Mutating a minibinder against an NlpC/P60 domain protein

The target is an NlpC/P60 domain-containing protein from Gammaproteobacteria.

Target sequence, possibly a single domain: MNLGKYTGRPYTGERYCRVLVADVLADCGIAFPATDDPGEAAGWERVEWPGEGDVVVFNIAGRPGHVGVCDGRGGFLHCEEGRSSVIERLSSPLWGSRIEGYYRCMR

Starting binder sequence: MSIRESVQNVLRAVIRDTMTPEEVQAEMERIAAEMKADPEAAKPYRFRFDDIREVLGMVAKKEEKGEPDAAELREGIKEVIREFMELVGLEV

Modelled complex:
Amino acid sequence: MNLGKYTGRPYTGERYCRVLVADVLADCGIAFPATDDPGEAAGWERVEWPGEGDVVVFNIAGRPGHVGVCDGRGGFLHCEEGRSSVIERLSSPLWGSRIEGYYRCMR
Amino acid sequence: MSIRESVQNVLRAVIRDTMTPEEVQAEMERIAAEMKADPEAAKPYRFRFDDIREVLGMVAKKEEKGEPDAAELREGIKEVIREFMELVGLEV
Repeated sequence: MNLGKYTGRPYTGERYCRVLVADVLADCGIAFPATDDPGEAAGWERVEWPGEGDVVVFNIAGRPGHVGVCDGRGGFLHCEEGRSSVIERLSSPLWGSRIEGYYRCMR
Repeated sequence: MSIRESVQNVLRAVIRDTMTPEEVQAEMERIAAEMKADPEAAKPYRFRFDDIREVLGMVAKKEEKGEPDAAELREGIKEVIREFMELVGLEV
């Protein structure tokens, strides 16, 4: 999976962080569920450690509100409102303390 | 005072430890309200301001409880703040 090809995309529309994740997963034949809790979707499970292609969910103001795709090397692809998509570190002081969980499609 | 100047002043205060965590939270909340009232003026700074505010609140809670990782997280968020200020053209 080459997440680098999804960088540099401007944020557009509503909830683009989810649209970006859906696009990446669709290219891998995976449907991203239209829910704020992916662990409730059929075929999806919460996992302890992030692997390549896993979805990371972040809490924003104490509730799930942001998502990205893990690269399996300690990074995640995402897009914030007002910016273009980028790969950042899961260990970032800005993001790491707000991880709600990691989720994997188990087929 | 402009949103730009307000953001610069509060973030400097965090880096330099010249305001208490409670004063920082109150000032950042005030600035967030100004940003909501003037979205065009807020646009260059908004993308990380609320995230920084939230993490600073979490750090302050950890410090109040005496959690051992609080100091490392505070130094980490200061570095994030410095990088943000450089990115948006503010003086540290």

All structures and binding changes described here are computed predictions, not measurements.

1. The first candidate changes G to S at position 76, in helix 5 of the starting binder, our initial reference. The glycine only grazes the target's P93. Assuming the binder acquires this mutation, the complex is predicted to be less stable. The serine version has no reliably modelled binding position, so there are no new contacts to inspect. Perhaps the helix passes too close to the target to leave room for a side chain. The glycine stays.

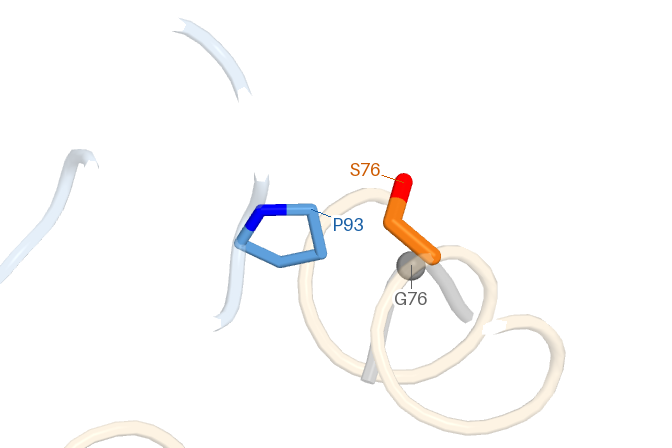
G to S at position 76 near the target's P93, with the old residue in gray, the new one in orange and the target's in blue. The close-ups each come from a single predicted structure, whose polar contacts are dashed; the description keeps to bonds found in a majority of the models.

2. Next comes D to S at position 51, in helix 4. The aspartate lies against the target's L94 and R98 and forms a salt bridge with R98, but it is also near the target's negatively charged E80. So here's the deal with the S51 variant: it is predicted to bind far better, and it becomes the reference. Serine still touches L94 and hydrogen bonds to R98. The binder's F47 trades the target's R83 for E80 and W95, the binder's I77 meets L94, and its M58 leaves the target's S97. Removing the repulsion with E80 probably outweighs the lost salt bridge.

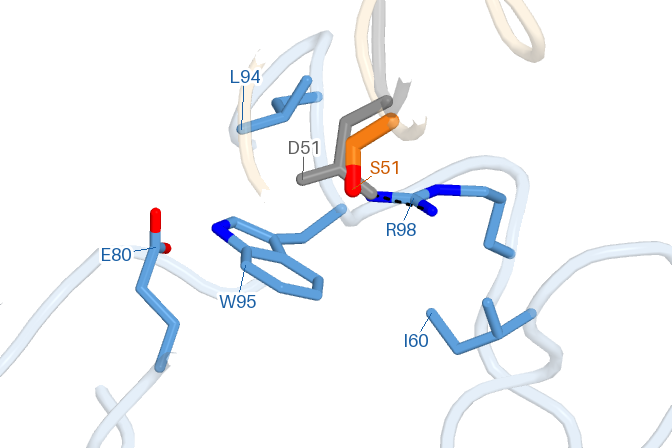
D to S at position 51, with the target's E80, L94, W95 and R98.

3. This candidate changes V to I at both position 7, in helix 1, and position 59, in helix 4. Neither valine has a lasting contact with the target. The double isoleucine variant gains predicted affinity and takes over as the reference. The isoleucines don't engage the target either, though the binder's V55 settles against the target's R98 while its L73 and V80 ease away from the target's P93. The larger side chains may improve the binder's own packing, but their contributions can't be separated.

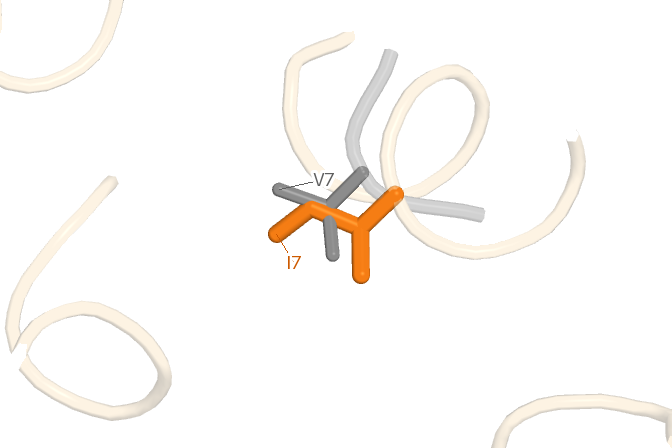
V to I at position 7, with no target residue near enough to show.

4. In helix 2, the mutation is A to R at position 33, where the alanine is off the interface. With R33 in place, predicted binding stays about level, and the reference is unchanged. The arginine finds no steady partner on the target, and the binder's F47 drops a contact with the target's E81 at no evident cost. The long, charged side chain may simply point into solvent.

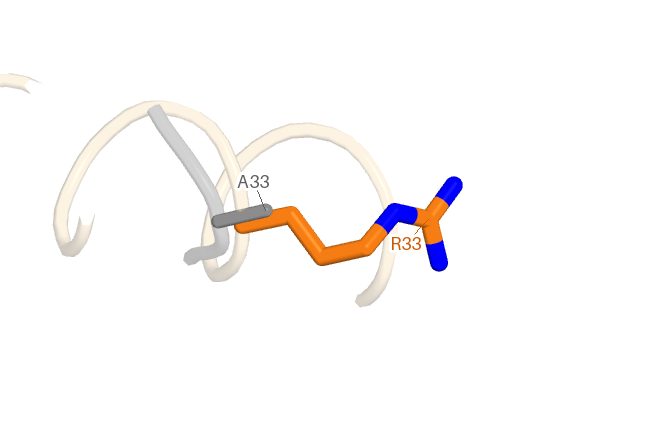
A to R at position 33, with no target residue within drawing range.

5. Two mutations arrive together: P to L at position 44, in a loop, and F to I at position 47, in helix 4. The proline brushes the target's G82, while the phenylalanine nestles among the target's I60, H66, E80, E81 and W95. Assuming the binder acquires both, the complex is expected to be far less stable, so neither is kept. L44 makes no lasting contact, and I47 reaches only E80 and E81. Salt bridges from the binder's R46 to the target's E81 and from its R48 to the target's E88 disappear, and its S51 leaves the target's L94. A short, branched side chain probably can't fill the ring's space, though losing the rigid proline may also matter.

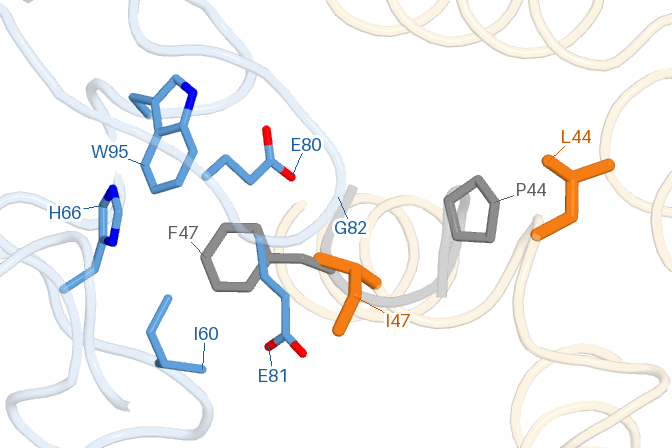
F to I at position 47 and P to L at position 44, with the target's I60, H66, E80, E81, G82 and W95.

6. Back in helix 4, this candidate changes S to L at position 51. The serine touches the target's L94 and hydrogen bonds to its R98. Here's the deal with the L51 variant: it is predicted to bind far worse, so serine stays. Leucine contacts the target's L94, W95 and R98, with a backbone hydrogen bond to R98, and the binder's V80 reaches the target's P93. But the binder's F47 loses the target's I60 and H66, and its V55 loses R98. The extra bulk seems to win local contacts by pushing its neighbours out of place.

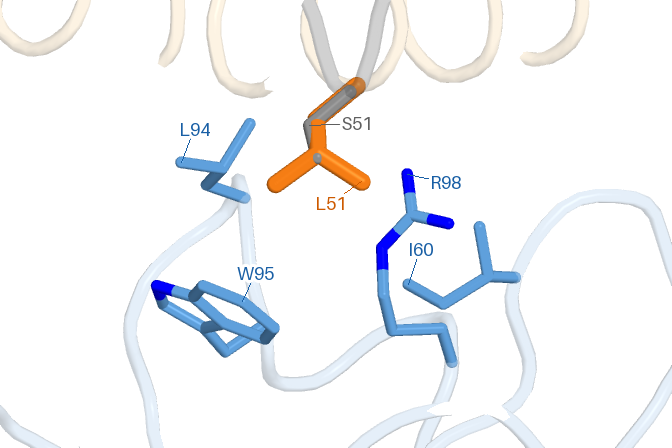
S to L at position 51, with the target's I60, L94, W95 and R98.

7. One helical turn along, the mutation is E to W at position 54. The glutamate hydrogen bonds to the backbone of the target's A61 and lies against the target's R98, forming a salt bridge. The W54 variant loses a great deal of predicted affinity and is set aside. Tryptophan still touches A61 and R98, but both polar interactions are gone. This spot apparently needs the carboxylate's charge and hydrogen bonding more than a large surface.

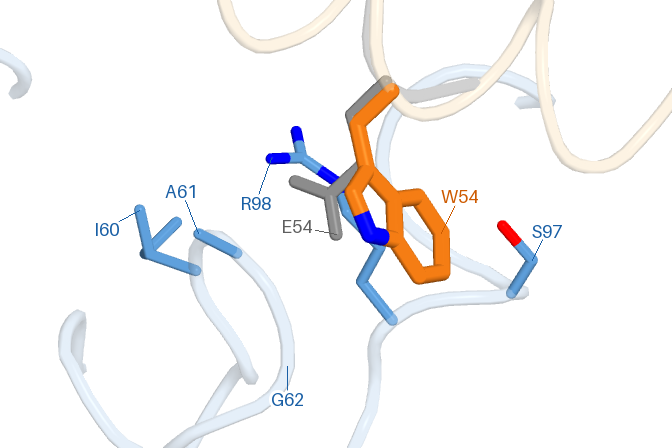
E to W at position 54, with the target's I60, A61, G62, S97 and R98.

8. Helix 5 receives G to W at position 76 and L to D at position 87. The glycine skims the target's P93, and the leucine rests on the target's R83. With both in place, computed binding falls sharply, and the reference stands. No dependable model of the complex emerges. Crowding at position 76 would fit the earlier serine result, but replacing a hydrophobic leucine with a charged residue less suited to helices could also be responsible.

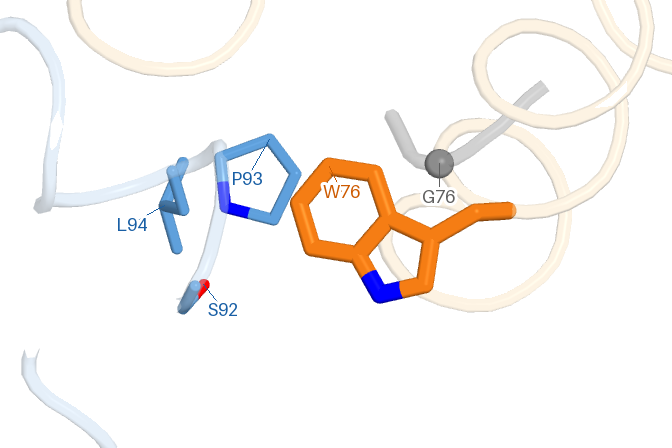
G to W at position 76, with the target's S92, P93 and L94.

9. This candidate carries only F to H at position 47, replacing the ring that sits among the target's I60, H66, E80, E81 and W95. Assuming the binder acquires the histidine, the modelled complex will be less stable, so phenylalanine remains. H47 hydrogen bonds to E80 and touches both glutamates, but no longer reaches I60, H66 or W95. The new bond seems not to repay the packing that the smaller, more polar ring gives up.

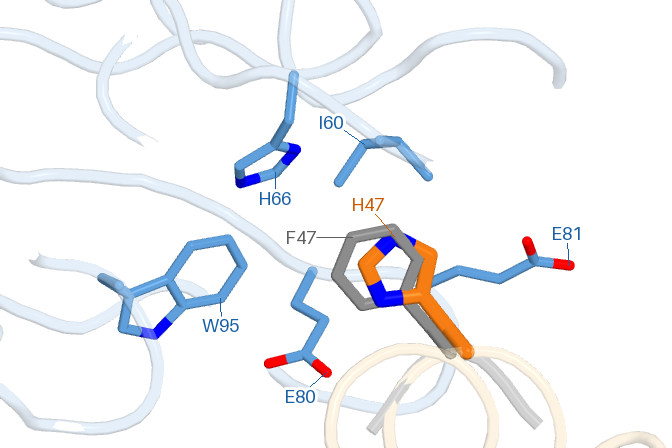
F to H at position 47, with the target's I60, H66, E80, E81 and W95.

10. Now F to Y at position 47 is paired with V to A at position 80, in helix 5. The phenylalanine occupies that same pocket, and the valine leans on the target's L94. This variant loses much of its predicted affinity and is not carried forward. Tyrosine hydrogen bonds to the target's H66 and touches E80 and E81, but misses I60 and W95, while the binder's A80 falls short of the target. The added hydroxyl may displace the ring, and the alanine may leave a gap. Either could explain the drop.

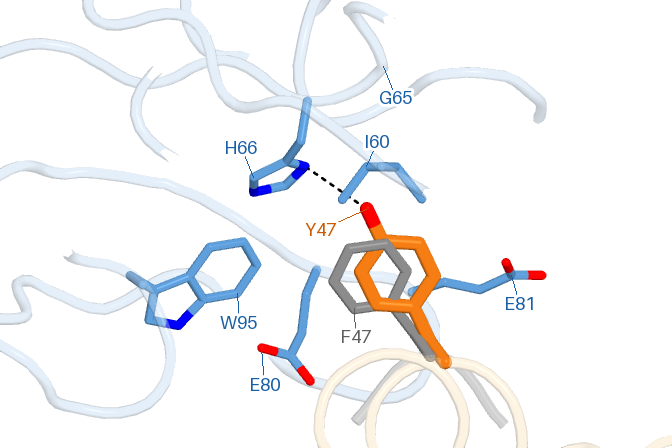
F to Y at position 47, with the target's I60, H66, E80, E81 and W95.

11. The next mutation is A to L at position 32, in helix 2, where the alanine has no regular contact with the target. So here's the deal with the L32 variant: it is predicted to bind better, and it becomes the reference. Leucine also stays off the target, and the binder's F47 loses its contact with the target's E81. The contacts don't explain the gain, although firmer packing within the binder is one possibility.

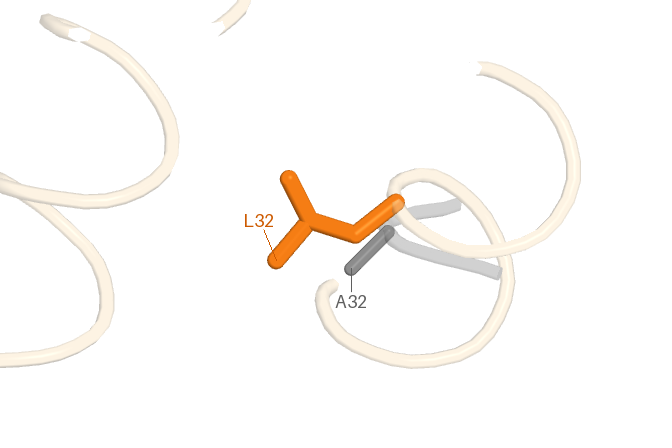
A to L at position 32, with no target residue close enough to appear.

12. This candidate changes F to M at position 47. In the current reference, the ring touches the target's I60, H66, E80 and W95. With M47 in place, predicted binding falls steeply, and the ring is retained. Methionine keeps H66 and E80 and adds the target's E81, but loses I60 and W95. The binder's R48 gains packing and a backbone hydrogen bond with E80, and its V80 meets the target's P93. Being hydrophobic is apparently not enough here, since a flexible chain lacks the ring's broad, flat face.

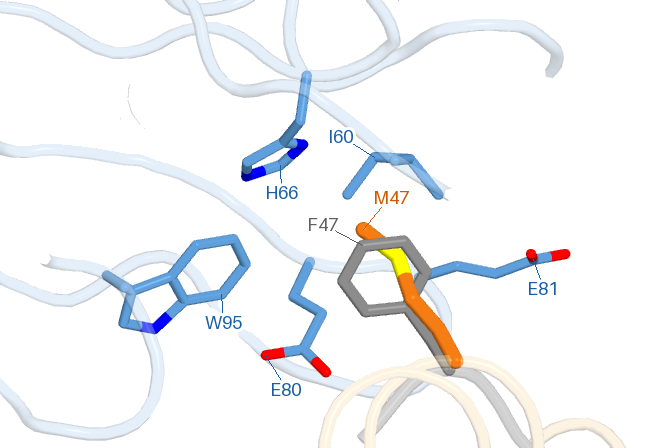
F to M at position 47, with the target's I60, H66, E80, E81 and W95.

13. Here R to A at position 48, in helix 4, comes with L to T at position 73, in helix 5. The arginine forms salt bridges with the target's E80 and E88 and touches its L94, though it also sits near the target's positive R83. The leucine just brushes the target's P93. Assuming the binder acquires both mutations, the complex is predicted to be far less stable, and both are dropped. The binder can't be placed on the target with confidence. Losing the salt bridges is the likelier cause, but the threonine may contribute.

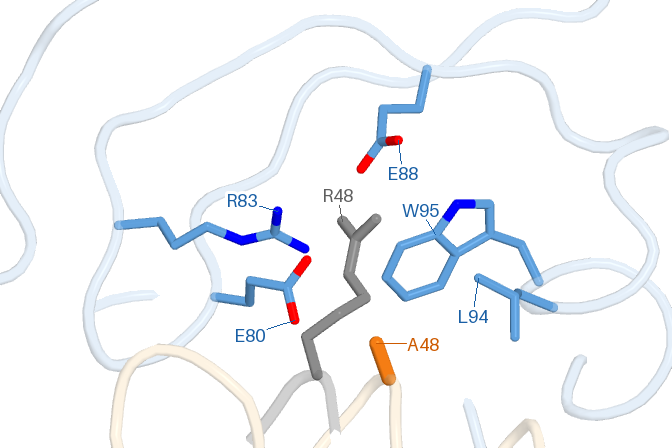
R to A at position 48, with the target's E80, R83, E88 and L94.

14. In helix 3, the mutation is K to S at position 43. The lysine makes only glancing contact with the target's E81 and G82. Here's the deal with the S43 variant: it is expected to bind about the same, so the reference holds. Serine grazes the same residues, suggesting that the lysine's charge adds little despite the nearby glutamate.

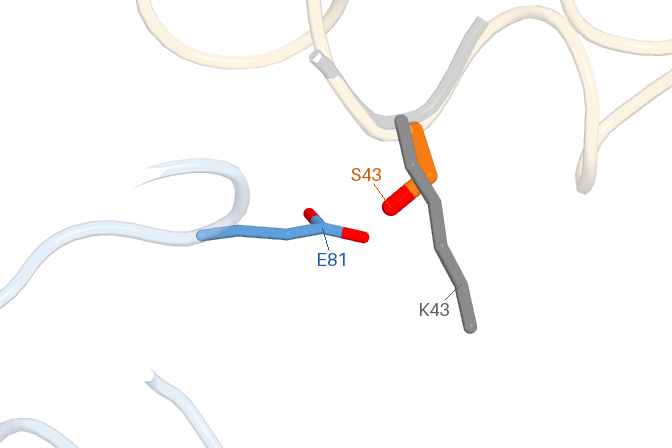
K to S at position 43, with the target's E81.

15. This candidate combines L to A at position 32 with M to E at position 58, in helix 4. The leucine is off the interface, and the methionine lies against the target's R98. The variant loses predicted affinity and is not kept. A32 has no steady target contact, while E58 hydrogen bonds to the target's S97 and forms no salt bridge with R98. Restoring alanine undoes an earlier gain and could account for the loss, so the glutamate's own effect is unclear.

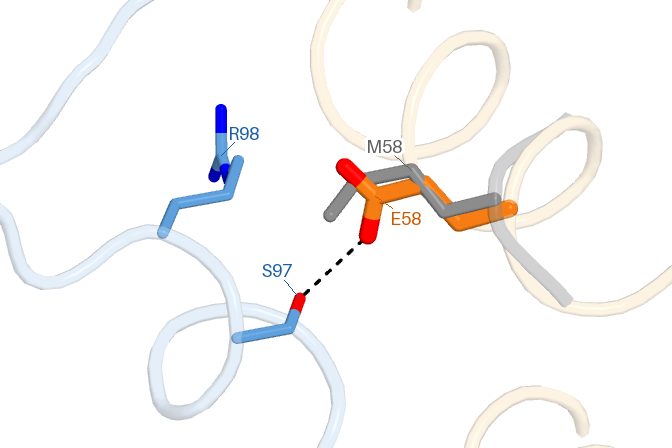
M to E at position 58, with the target's S97 and R98.

16. Two neighbours change together: F to Y at position 47 and R to K at position 48. The phenylalanine contacts the target's I60, H66, E80 and W95, and the arginine pairs with the target's E80 and E88 while touching L94. With both mutations in place, predicted binding falls a long way, and the reference stays. The modelled arrangement is too uncertain to read contacts from. Tyrosine may fit the pocket poorly, and lysine keeps the charge without arginine's broad hydrogen-bonding tip, but neither can be singled out.

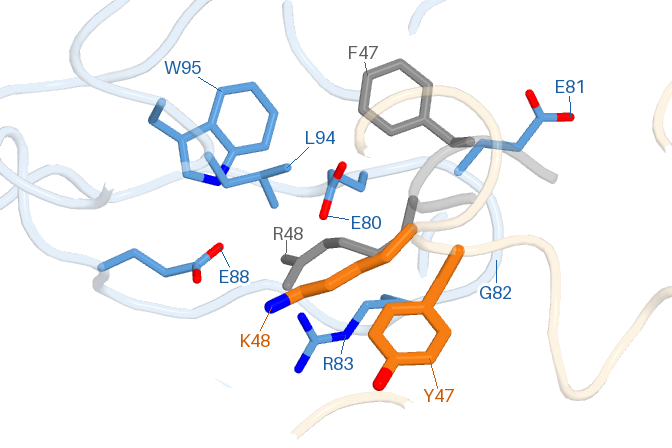
R to K at position 48 and F to Y at position 47, with the target's E80, E81, R83, E88, L94 and W95.

17. This candidate has P to Q at position 44 and F to R at position 47. The proline skims the target's G82, and the phenylalanine sits among the target's I60, H66, E80 and W95. Assuming the binder acquires both, the complex is predicted to be far less stable, so neither is adopted. Q44 grazes the target's R83. R47 touches the target's E80 and E81 and forms a salt bridge with E81, but loses the rest of the pocket, and the binder's S51 leaves the target's L94. Charge pairing seems a poor substitute for the ring's packing, though the loop mutation may share the blame.

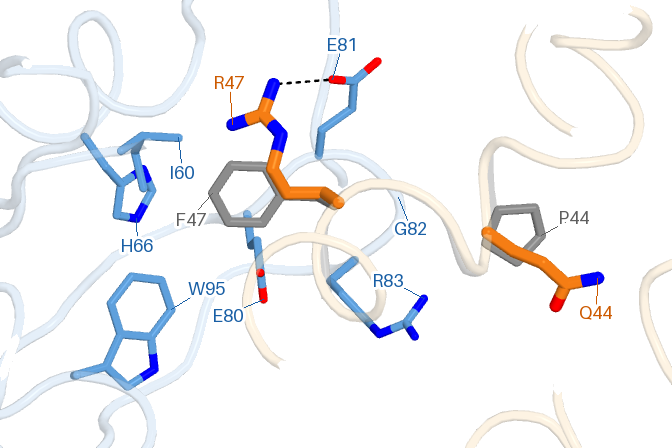
F to R at position 47 and P to Q at position 44, with the target's I60, H66, E80, E81, R83 and W95.

The best design is candidate 11, which carries V to I at positions 7 and 59, A to L at position 32 and D to S at position 51. It is predicted to bind far better than the start, and its interface is modelled with confidence.

Final binder sequence: MSIRESIQNVLRAVIRDTMTPEEVQAEMERILAEMKADPEAAKPYRFRFDSIREVLGMIAKKEEKGEPDAAELREGIKEVIREFMELVGLEV

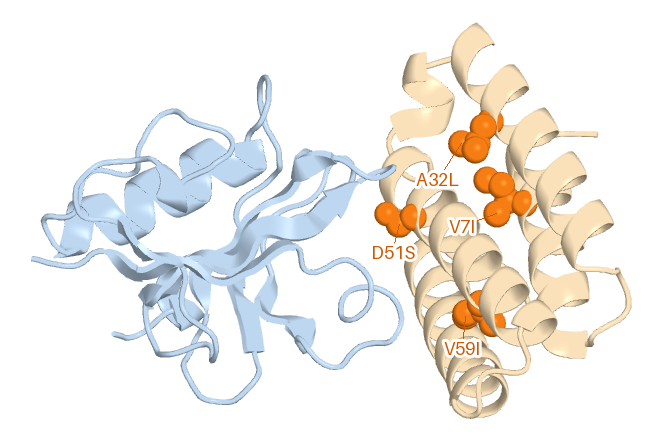
The final complex, with the target in pale blue, the binder in pale orange and the side chains that differ from the start as orange spheres.

So what does this target want? The predictions favor an interface carried by the binder's helix 4. Position 47 does best as phenylalanine, the only residue tried there that is seen to reach the target's I60 and W95. Position 51 favors a small, uncharged side chain such as serine, which can hydrogen bond to the target's R98 without repelling its E80. Position 54 favors glutamate, to pair with R98 and the backbone of the target's A61. Arginine at position 48, facing the target's E80 and E88, also looks worth keeping, although it is only ever changed alongside another residue.

Around that core, the binder's R46 pairs with the target's E81, and its hydrophobic V55, M58, I77 and V80 cover the patch formed by the target's P93, L94 and R98. The binder's L87 rests on the target's R83. Away from the interface, the predictions favor leucine at position 32 and the pair of isoleucines at 7 and 59. They argue against negative charge or bulk at position 51, against tryptophan at 54, against replacing the glycine at 76, and against trading the ring's fit at 47 for a new hydrogen bond or salt bridge.